The target is a DUF86 domain-containing protein from Actinomycetes.

Target sequence: MTDDARVSRVLDDVKQFARTAERIVGRGREAFVDPDDDIVRRAGRSVIIDVSAAVDRLPDDFRARFPDVPWRDIRDTRNYVAHQYDGVRDDLIWSTLTSHLPALVRRLCDS

Starting binder sequence: MKEEREKLKEKARVALKILKKIKKELEGVDDLAFNWGLDLIIHLFELGIESDDEETEYWFNTGFDHAEWLFKEAKKLKKERKEKQ

Modelled complex:
């Protein structure tokens, strides 16, 4: 697989993950933080893991062209959400899905 | 140790107030690294405040490390931008 084909496939994957995130967020904040039902939160965590794995497949020279993308913070967000602490971890997942992931897609796919 | 933790938490609460004000004042800024990094620092400090054990220092130190890293990346990007001009 060529580097251009790999980049294209990864960016398509990230866009699809962002669409999944929109559906998760669309269930509403109340569903996301429901103490009796963690399905929506687990789905959100899974999206963050998938995004991190996808961008890890990008060639180094591609990532070097985007020094304004916080590649380390993307990986570290994935690592922090894997540890089970209530409340604060949920807020990080939520802000990543609602704000940071859409901005990442705009930066990588719209420029 | 317990006293030391509460002292750190008090300082973190002051820092959080400032960081959250910065986030609100700059919510229109379209800078991906800044927005993501600031959220991470805020959430790491909140983890430290909510902890009741030895993890308090871990979360605060991790948040400090992220702040240092973000500052280093900002300096690197500024230098690279200047060299392109």
């Amino acid at each position: 697989m060529t580097d251009d084909a790999r980049v294209s496939r990864v960016l398509d994957d990230v866009k699809q993950f962002a669409r999944t995130a929109e559906r998760i967020v669309g269930r509403g904040r109340e569903a996301f933080v429901d103490p009796d039902d963690d399905i929506v939160r687990r789905a959100g965590r899974s999206v963050i893991i998938d995004v991190s794995a996808a961008v890890d497949r990008l060639p180094d020279d591609f990532r070097a062209r985007f020094p304004d993308v916080p590649w380390r913070d993307i990986r570290d967000t994935r690592n922090y959400v894997a540890h089970q602490y209530d409340g604060v971890r949920d807020d990080l997942i939520w802000s990543t899905l609602t704000s940071h992931l859409p901005a990442l897609v705009r930066r990588l796919c719209d420029s | 140790m317990k006293e030391e933790r509460e002292k750190l938490k008090e300082k973190a609460r002051v820092a959080l107030k400032i960081l959250k004000k910065i986030k609100k004042e700059l919510e229109g800024v379209d800078d991906l690294a800044f927005n993501w990094g600031l959220d991470l620092i805020i959430h790491l400090f909140e983890l430290g405040i909510e902890s009741d054990d030895e993890e308090t220092e871990y979360w605060f130190n991790t948040g400090f490390d992220h702040a240092e890293w973000l500052f280093k990346e900002a300096k690197k990007l500024k230098k690279e931008r200047k060299e392109k001009q």

All structures and binding changes here come from a computational model judging predicted interfaces, and none has been measured.

The first trial, W to V at position 59, is expected to improve binding over the starting design. W59, on the binder's third helix, lies against the target's Y80 and Y85, whereas valine makes no steady contact in this model. The binder's H43 and L47 now reach Y80, although its W36 and L40 give up some packing. Removing the bulky indole may let the second helix settle differently around Y80. This variant becomes the reference, the best design so far.

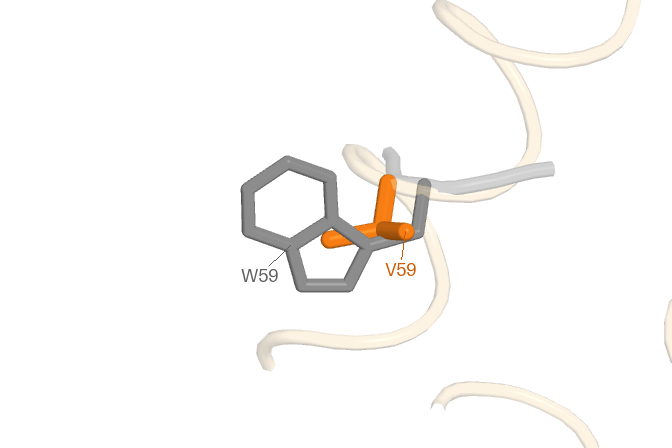
W to V at position 59, with the old binder laid onto the new pose and no target residue near enough to draw; close-ups show old side chains in gray, new ones in orange and target residues in blue. Here and below, any dashes link polar atoms that lie close in one sampled model; the discussion ignores those that don't recur across predictions.

In trial 2, the binder bearing W to Y at position 36 and H to V at position 43 underperforms the reference in the prediction. Both sit on the second helix. Tyrosine keeps the target's P70, I74 and H100 and adds D73, but loses tryptophan's reach to T96 and L104 and its hydrogen bond to T77. V43 touches the target's R89 and L92 but drops the hydrogen bond to Y80. Either loss could account for the result, and neither replacement is kept.

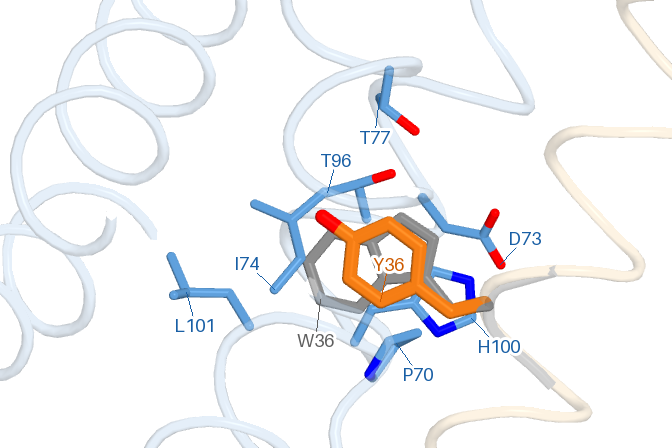
W to Y at position 36, with target P70, D73, I74, T77, T96 and H100.

Trial 3 pairs A to I at position 33 with H to K at position 66, and the computed result is worse than the reference. On the second helix, I33 keeps alanine's contact with the target's P70 and extends to D68. On the third, K66 trades a hydrogen bond to the target's D73 for salt bridges with D73 and D76, but brings its positive charge near R72. Crowding at the target loop or charge repulsion might be responsible. The pair is dropped.

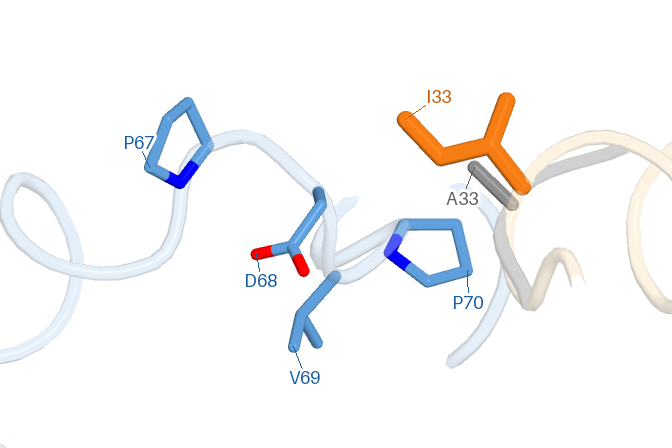
A to I at position 33, beside target D68, V69 and P70.

So, trial 4, L to A at position 32 and L to I at position 40, against the reference: the variant is predicted to bind far more weakly. In the reference, these second-helix leucines meet the target's V69, P70, A103 and L104 (L32) and D73 (L40). The variant cannot be placed on the target with confidence, so there are no new contacts to read. Alanine plausibly leaves the hydrophobic patch uncovered, though the branching of I40 may also matter. The reference stands.

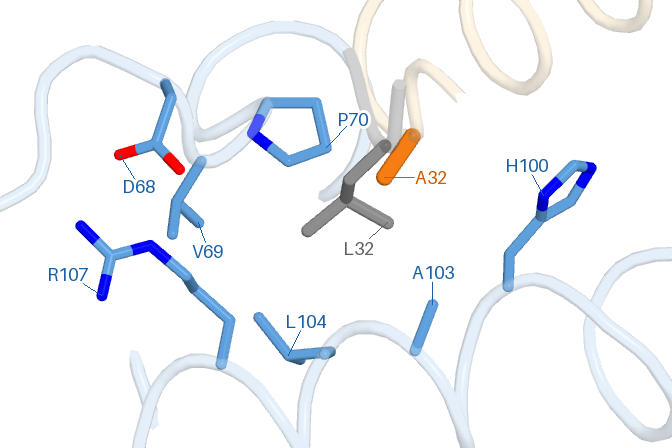
L to A at position 32, with target V69, P70, A103 and L104.

Trial 5 looks at L to M at position 44 and L to Y at position 47, and the predicted call is enhanced binding. M44 rests on the target's Y80 as leucine did. Y47, further along the second helix, retains Y80 and R89 and adds V88, while the binder's L40 regains T77 and Y80. A broad aromatic ring seems well suited to spanning these residues, although the two replacements arrive together and share the credit. Both enter the reference.

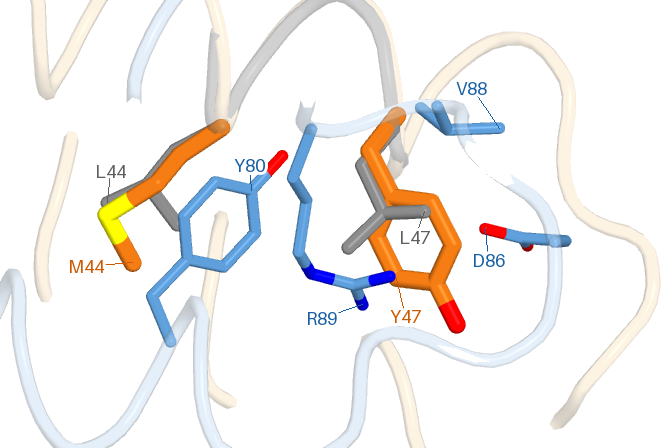
L to Y at position 47 and L to M at position 44, with target Y80, V88 and R89.

As I read the prediction for trial 6, L to I at position 32 with L to Q at position 40 is a large loss for binding. I32 holds the target's P70 and A103 and touches R107, but lets go of V69 and L104. Q40 forms hydrogen bonds with the target's T77 and stays against D76, while losing leucine's packing on D73 and Y80. The polar bonds apparently cannot repay the nonpolar contact lost at the two sites. Both leucines stay.

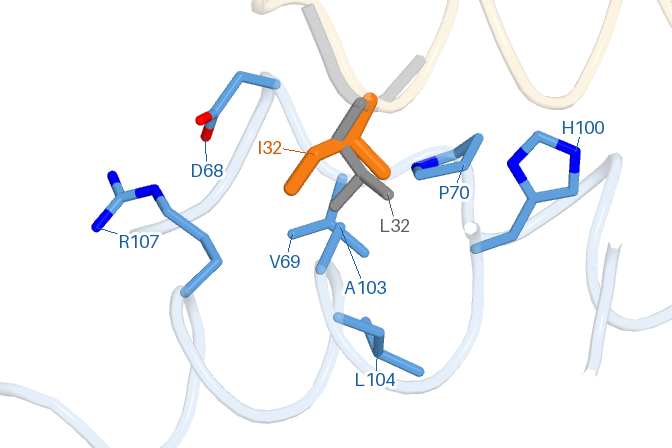
L to I at position 32, with target V69, P70, A103, L104 and R107.

In trial 7, H to S at position 43 with E to D at position 55 is expected to improve binding. Serine keeps the backbone hydrogen bond to the target's Y80 and the contact with L92. It gives up histidine's contact with D91 and bond to the L92 backbone, but gains hydrogen bonds to Y80 and the V88 backbone. The binder's Y47 slips off V88, and loop position 55 makes no steady contact either way. I suspect the small hydroxyl side chain fits this spot more closely, though it is not tested alone. Both are carried forward.

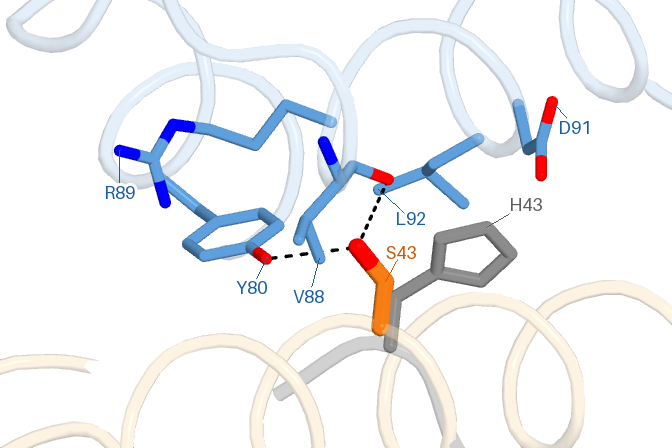
H to S at position 43, with target Y80, V88, D91 and L92.

The binder in trial 8, bearing K to E at position 21 and M to L at position 44, is predicted to perform like the reference. Position 21, on the first helix, has no steady target contact with either charge, and L44 meets the target's Y80 just as methionine does. Either hydrophobic residue appears adequate, which points to Y47 as the likelier source of the gain in trial 5. The reference is unchanged.

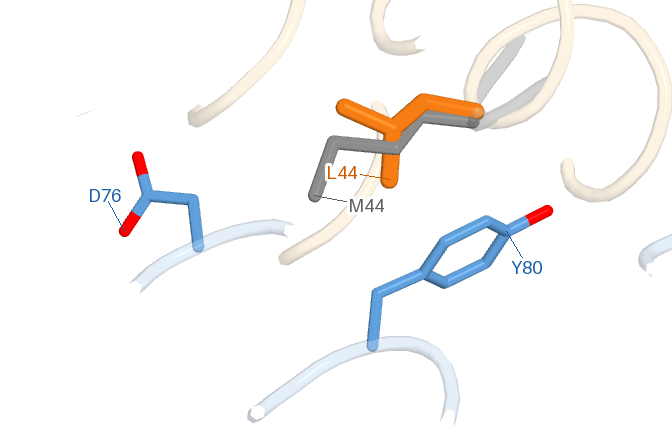
M to L at position 44, with target D76 and Y80.

Trial 9 combines D to S at position 55 and Y to K at position 58, and the computed result is equivalent to the reference. The loop residue stays clear of the target. Y58, on the third helix, only grazes the target's Y80, and lysine makes no lasting contact, so there seems little to lose. Neither is adopted.

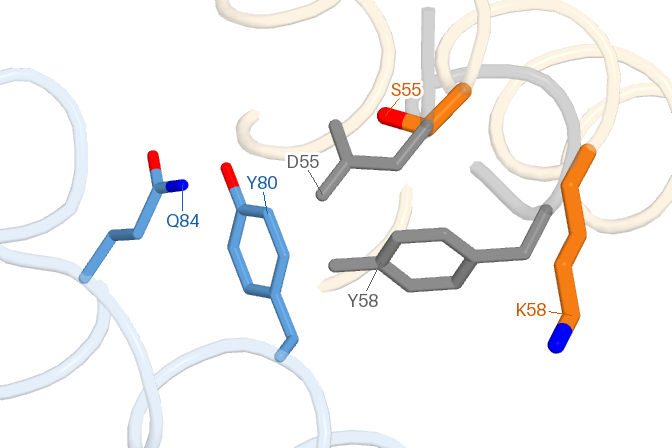
Y to K at position 58 and D to S at position 55, with target Y80 and Q84.

Setting trial 10, L to M at position 32 and G to M at position 37, against the reference, the variant is predicted to bind more weakly. M32 keeps leucine's partners and adds the target's R107, and M37 presses on D73, which glycine scarcely reaches. However, the binder's H66 loses its hold on D73, and S43 loses its bond to the V88 backbone. The added bulk may disturb these neighbours, or flexible methionine may fit less well at 32. The pair is discarded.

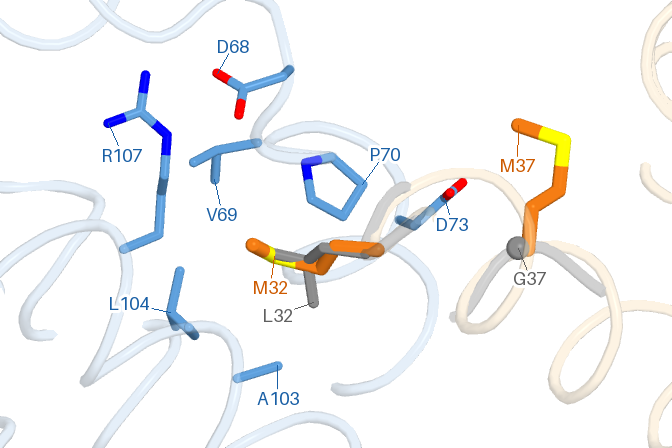
L to M at position 32 and G to M at position 37, with target V69, P70, D73, L104 and R107.

Trial 11 examines H to K at position 66 alone, and the prediction is no real effect on binding. Histidine's hydrogen bond and packing with the target's D73 give way to salt bridges with D73 and D76, again close to R72. The gains and costs appear to cancel. This casts suspicion on I33 in trial 3, although the reference has changed since then. H66 stays.

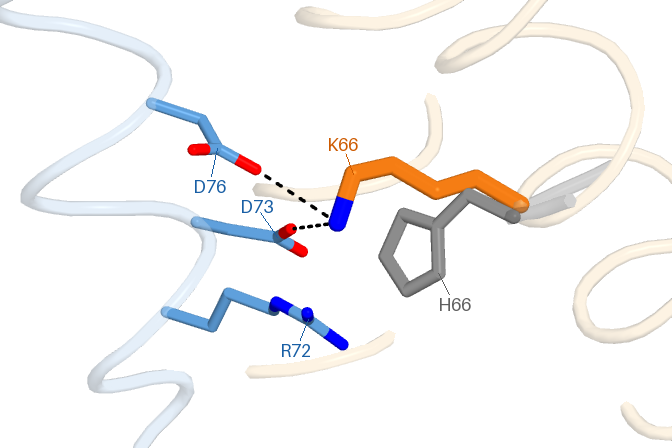
H to K at position 66, with target R72, D73 and D76.

To my eye, trial 12, M to G at position 1 with T to I at position 62, is a predicted gain for binding. The binder's first residue makes no steady contact in either form, and position 62 only brushes the target's D76 before and after. A salt bridge appears between the binder's D65 and the target's R72, but it also appeared in trial 8 without benefit, so the contacts do not really explain the result. Both replacements join the reference.

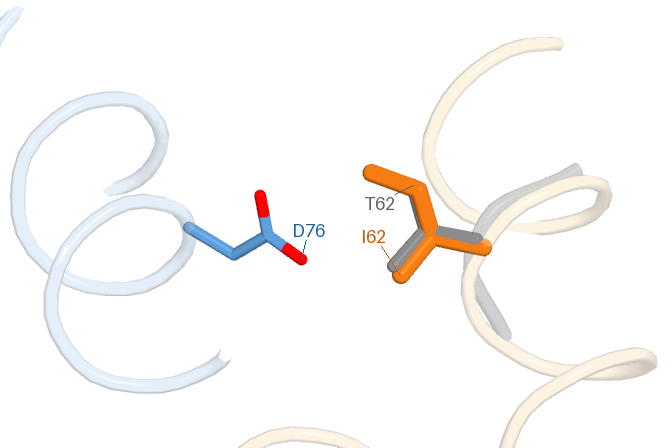
T to I at position 62, beside target D76.

In trial 13, A to H at position 33 with S to L at position 43 is expected to weaken binding greatly. H33 stays on the target's P70 and adds a backbone hydrogen bond to D68. L43 lies against the target's D91 and L92 but forfeits serine's bonds to Y80 and V88. The binder's Y47 also loses a hydrogen bond to R89, and V59 loses a contact with Y80, despite a new salt bridge from E50 to R89. Leucine may be too large and nonpolar here, though the bigger residue at 33 could contribute. Neither is kept.

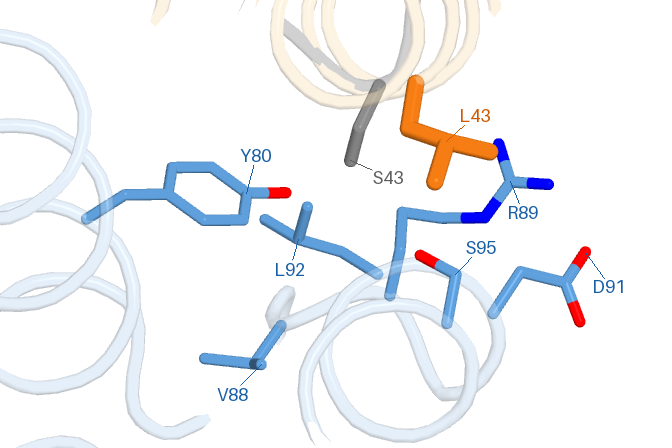
S to L at position 43, with target Y80, V88, D91 and L92.

The trial 14 binder, bearing E to Q at position 46 and H to K at position 66, matches the reference in the prediction. Position 46, on the second helix, touches the target's V88 with or without a charge. K66 swaps hydrogen bonds to the target's R72 and D73 for a salt bridge with D73, and the binder's D65 loses its bridge to R72. These exchanges seem to matter little overall, and the reference stands.

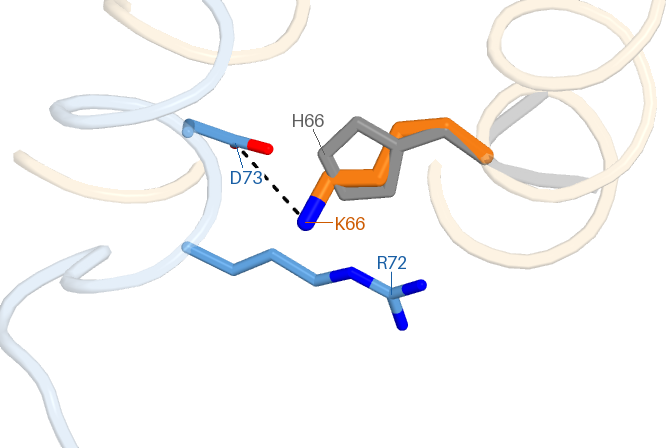
H to K at position 66, with target R72 and D73.

Trial 15 takes H to K at position 66 by itself on the current reference, and the computed result is equivalent. A salt bridge to the target's D73 again stands in for histidine's bonds to R72 and D73. Either way of engaging the aspartate seems to serve, and histidine is retained.

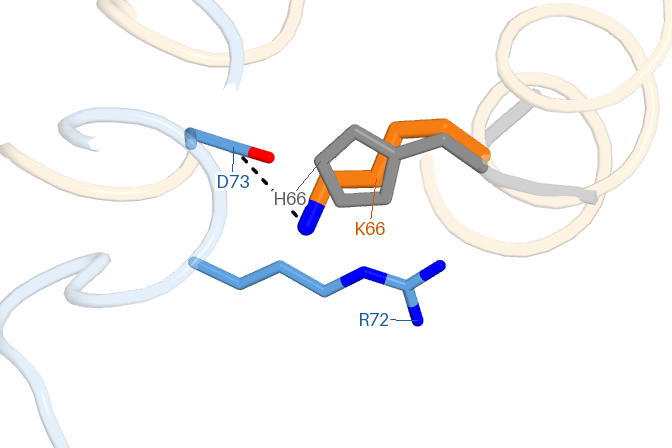
H to K at position 66, next to target R72 and D73.

So, M to E at position 44 versus the reference, in trial 16: the variant is predicted to bind far more weakly. Glutamate still touches the target's Y80, but puts a charge where leucine and methionine offer a nonpolar surface. The binder's E46 now sits near the like-charged D91 of the target, while D39 loses packing on H100, L40 on T77, and S43 its bond to V88. Partly burying a carboxylate probably costs enough to shift the helix. M44 stays.

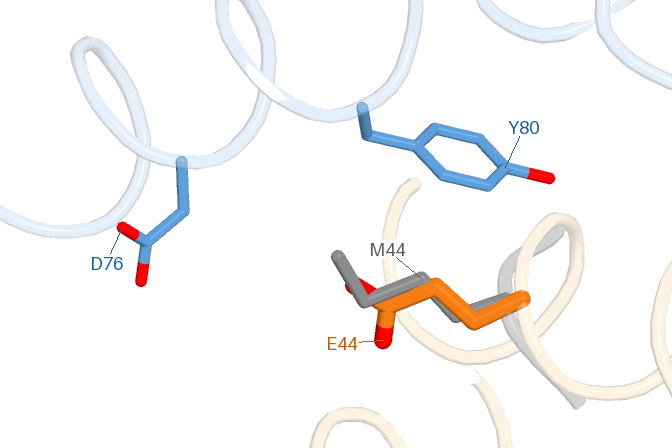
M to E at position 44, with target D76 and Y80.

Trial 17 looks at G to I at position 37 with E to Q at position 46, and the predicted call is no appreciable change in binding. I37 gains packing on the target's P70 and D73, Q46 keeps V88, and the binder's L32 reaches R107. Position 37 can evidently take a side chain, so bulk alone is unlikely to explain trial 10. The pair is not adopted.

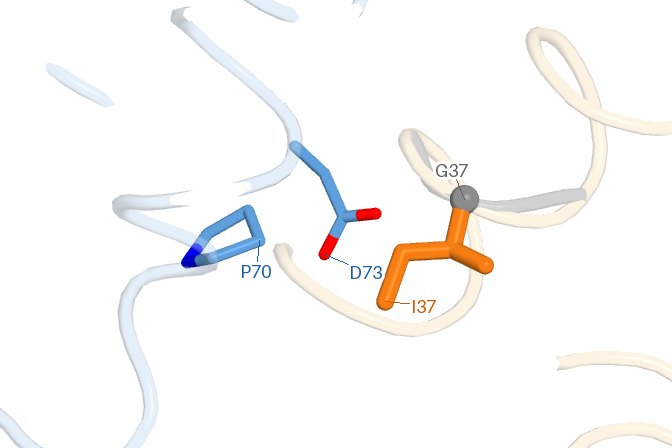
G to I at position 37, with target P70 and D73.

The best design overall is the one from trial 12, which is predicted to bind far better than the start, with a confidently modelled interface. It carries M to G at position 1, H to S at position 43, L to M at position 44, L to Y at position 47, E to D at position 55, W to V at position 59 and T to I at position 62.

Final binder sequence: GKEEREKLKEKARVALKILKKIKKELEGVDDLAFNWGLDLIISMFEYGIESDDEDTEYVFNIGFDHAEWLFKEAKKLKKERKEKQ

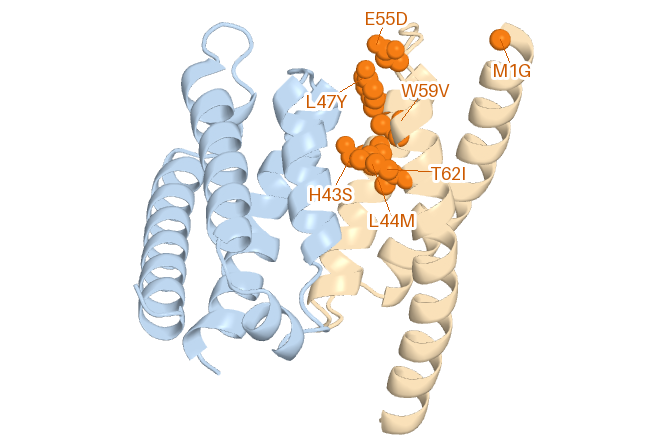
The whole final complex, with the target in pale blue, the binder in pale orange and side chains that differ from the start as orange spheres.

The predictions favor a binder whose second helix carries most of the interface. At one end, L32 covers the target's V69, P70, A103 and L104, a small A33 sits against P70, and W36 spans P70 to L104 while hydrogen bonding to T77. D39 bonds to the target's H100, and L40 lies across D73 and T77. Every variant altering 32, 33, 36 or 40 fares worse, though always with a second replacement present.

Around the target's Y80, the predictions favor a small hydrogen-bonding serine at binder position 43, methionine or leucine at 44, tyrosine at 47 reaching to R89, and valine over tryptophan at 59. Histidine or lysine at 66 can engage the target's D73, and positions 21, 46, 55 and 58 tolerate the replacements tried. The clearest thing to avoid is an acidic residue at 44. The paired trials also argue against nonpolar residues at 43, larger ones at 33, and giving up the leucines at 32 and 40, even for new hydrogen bonds.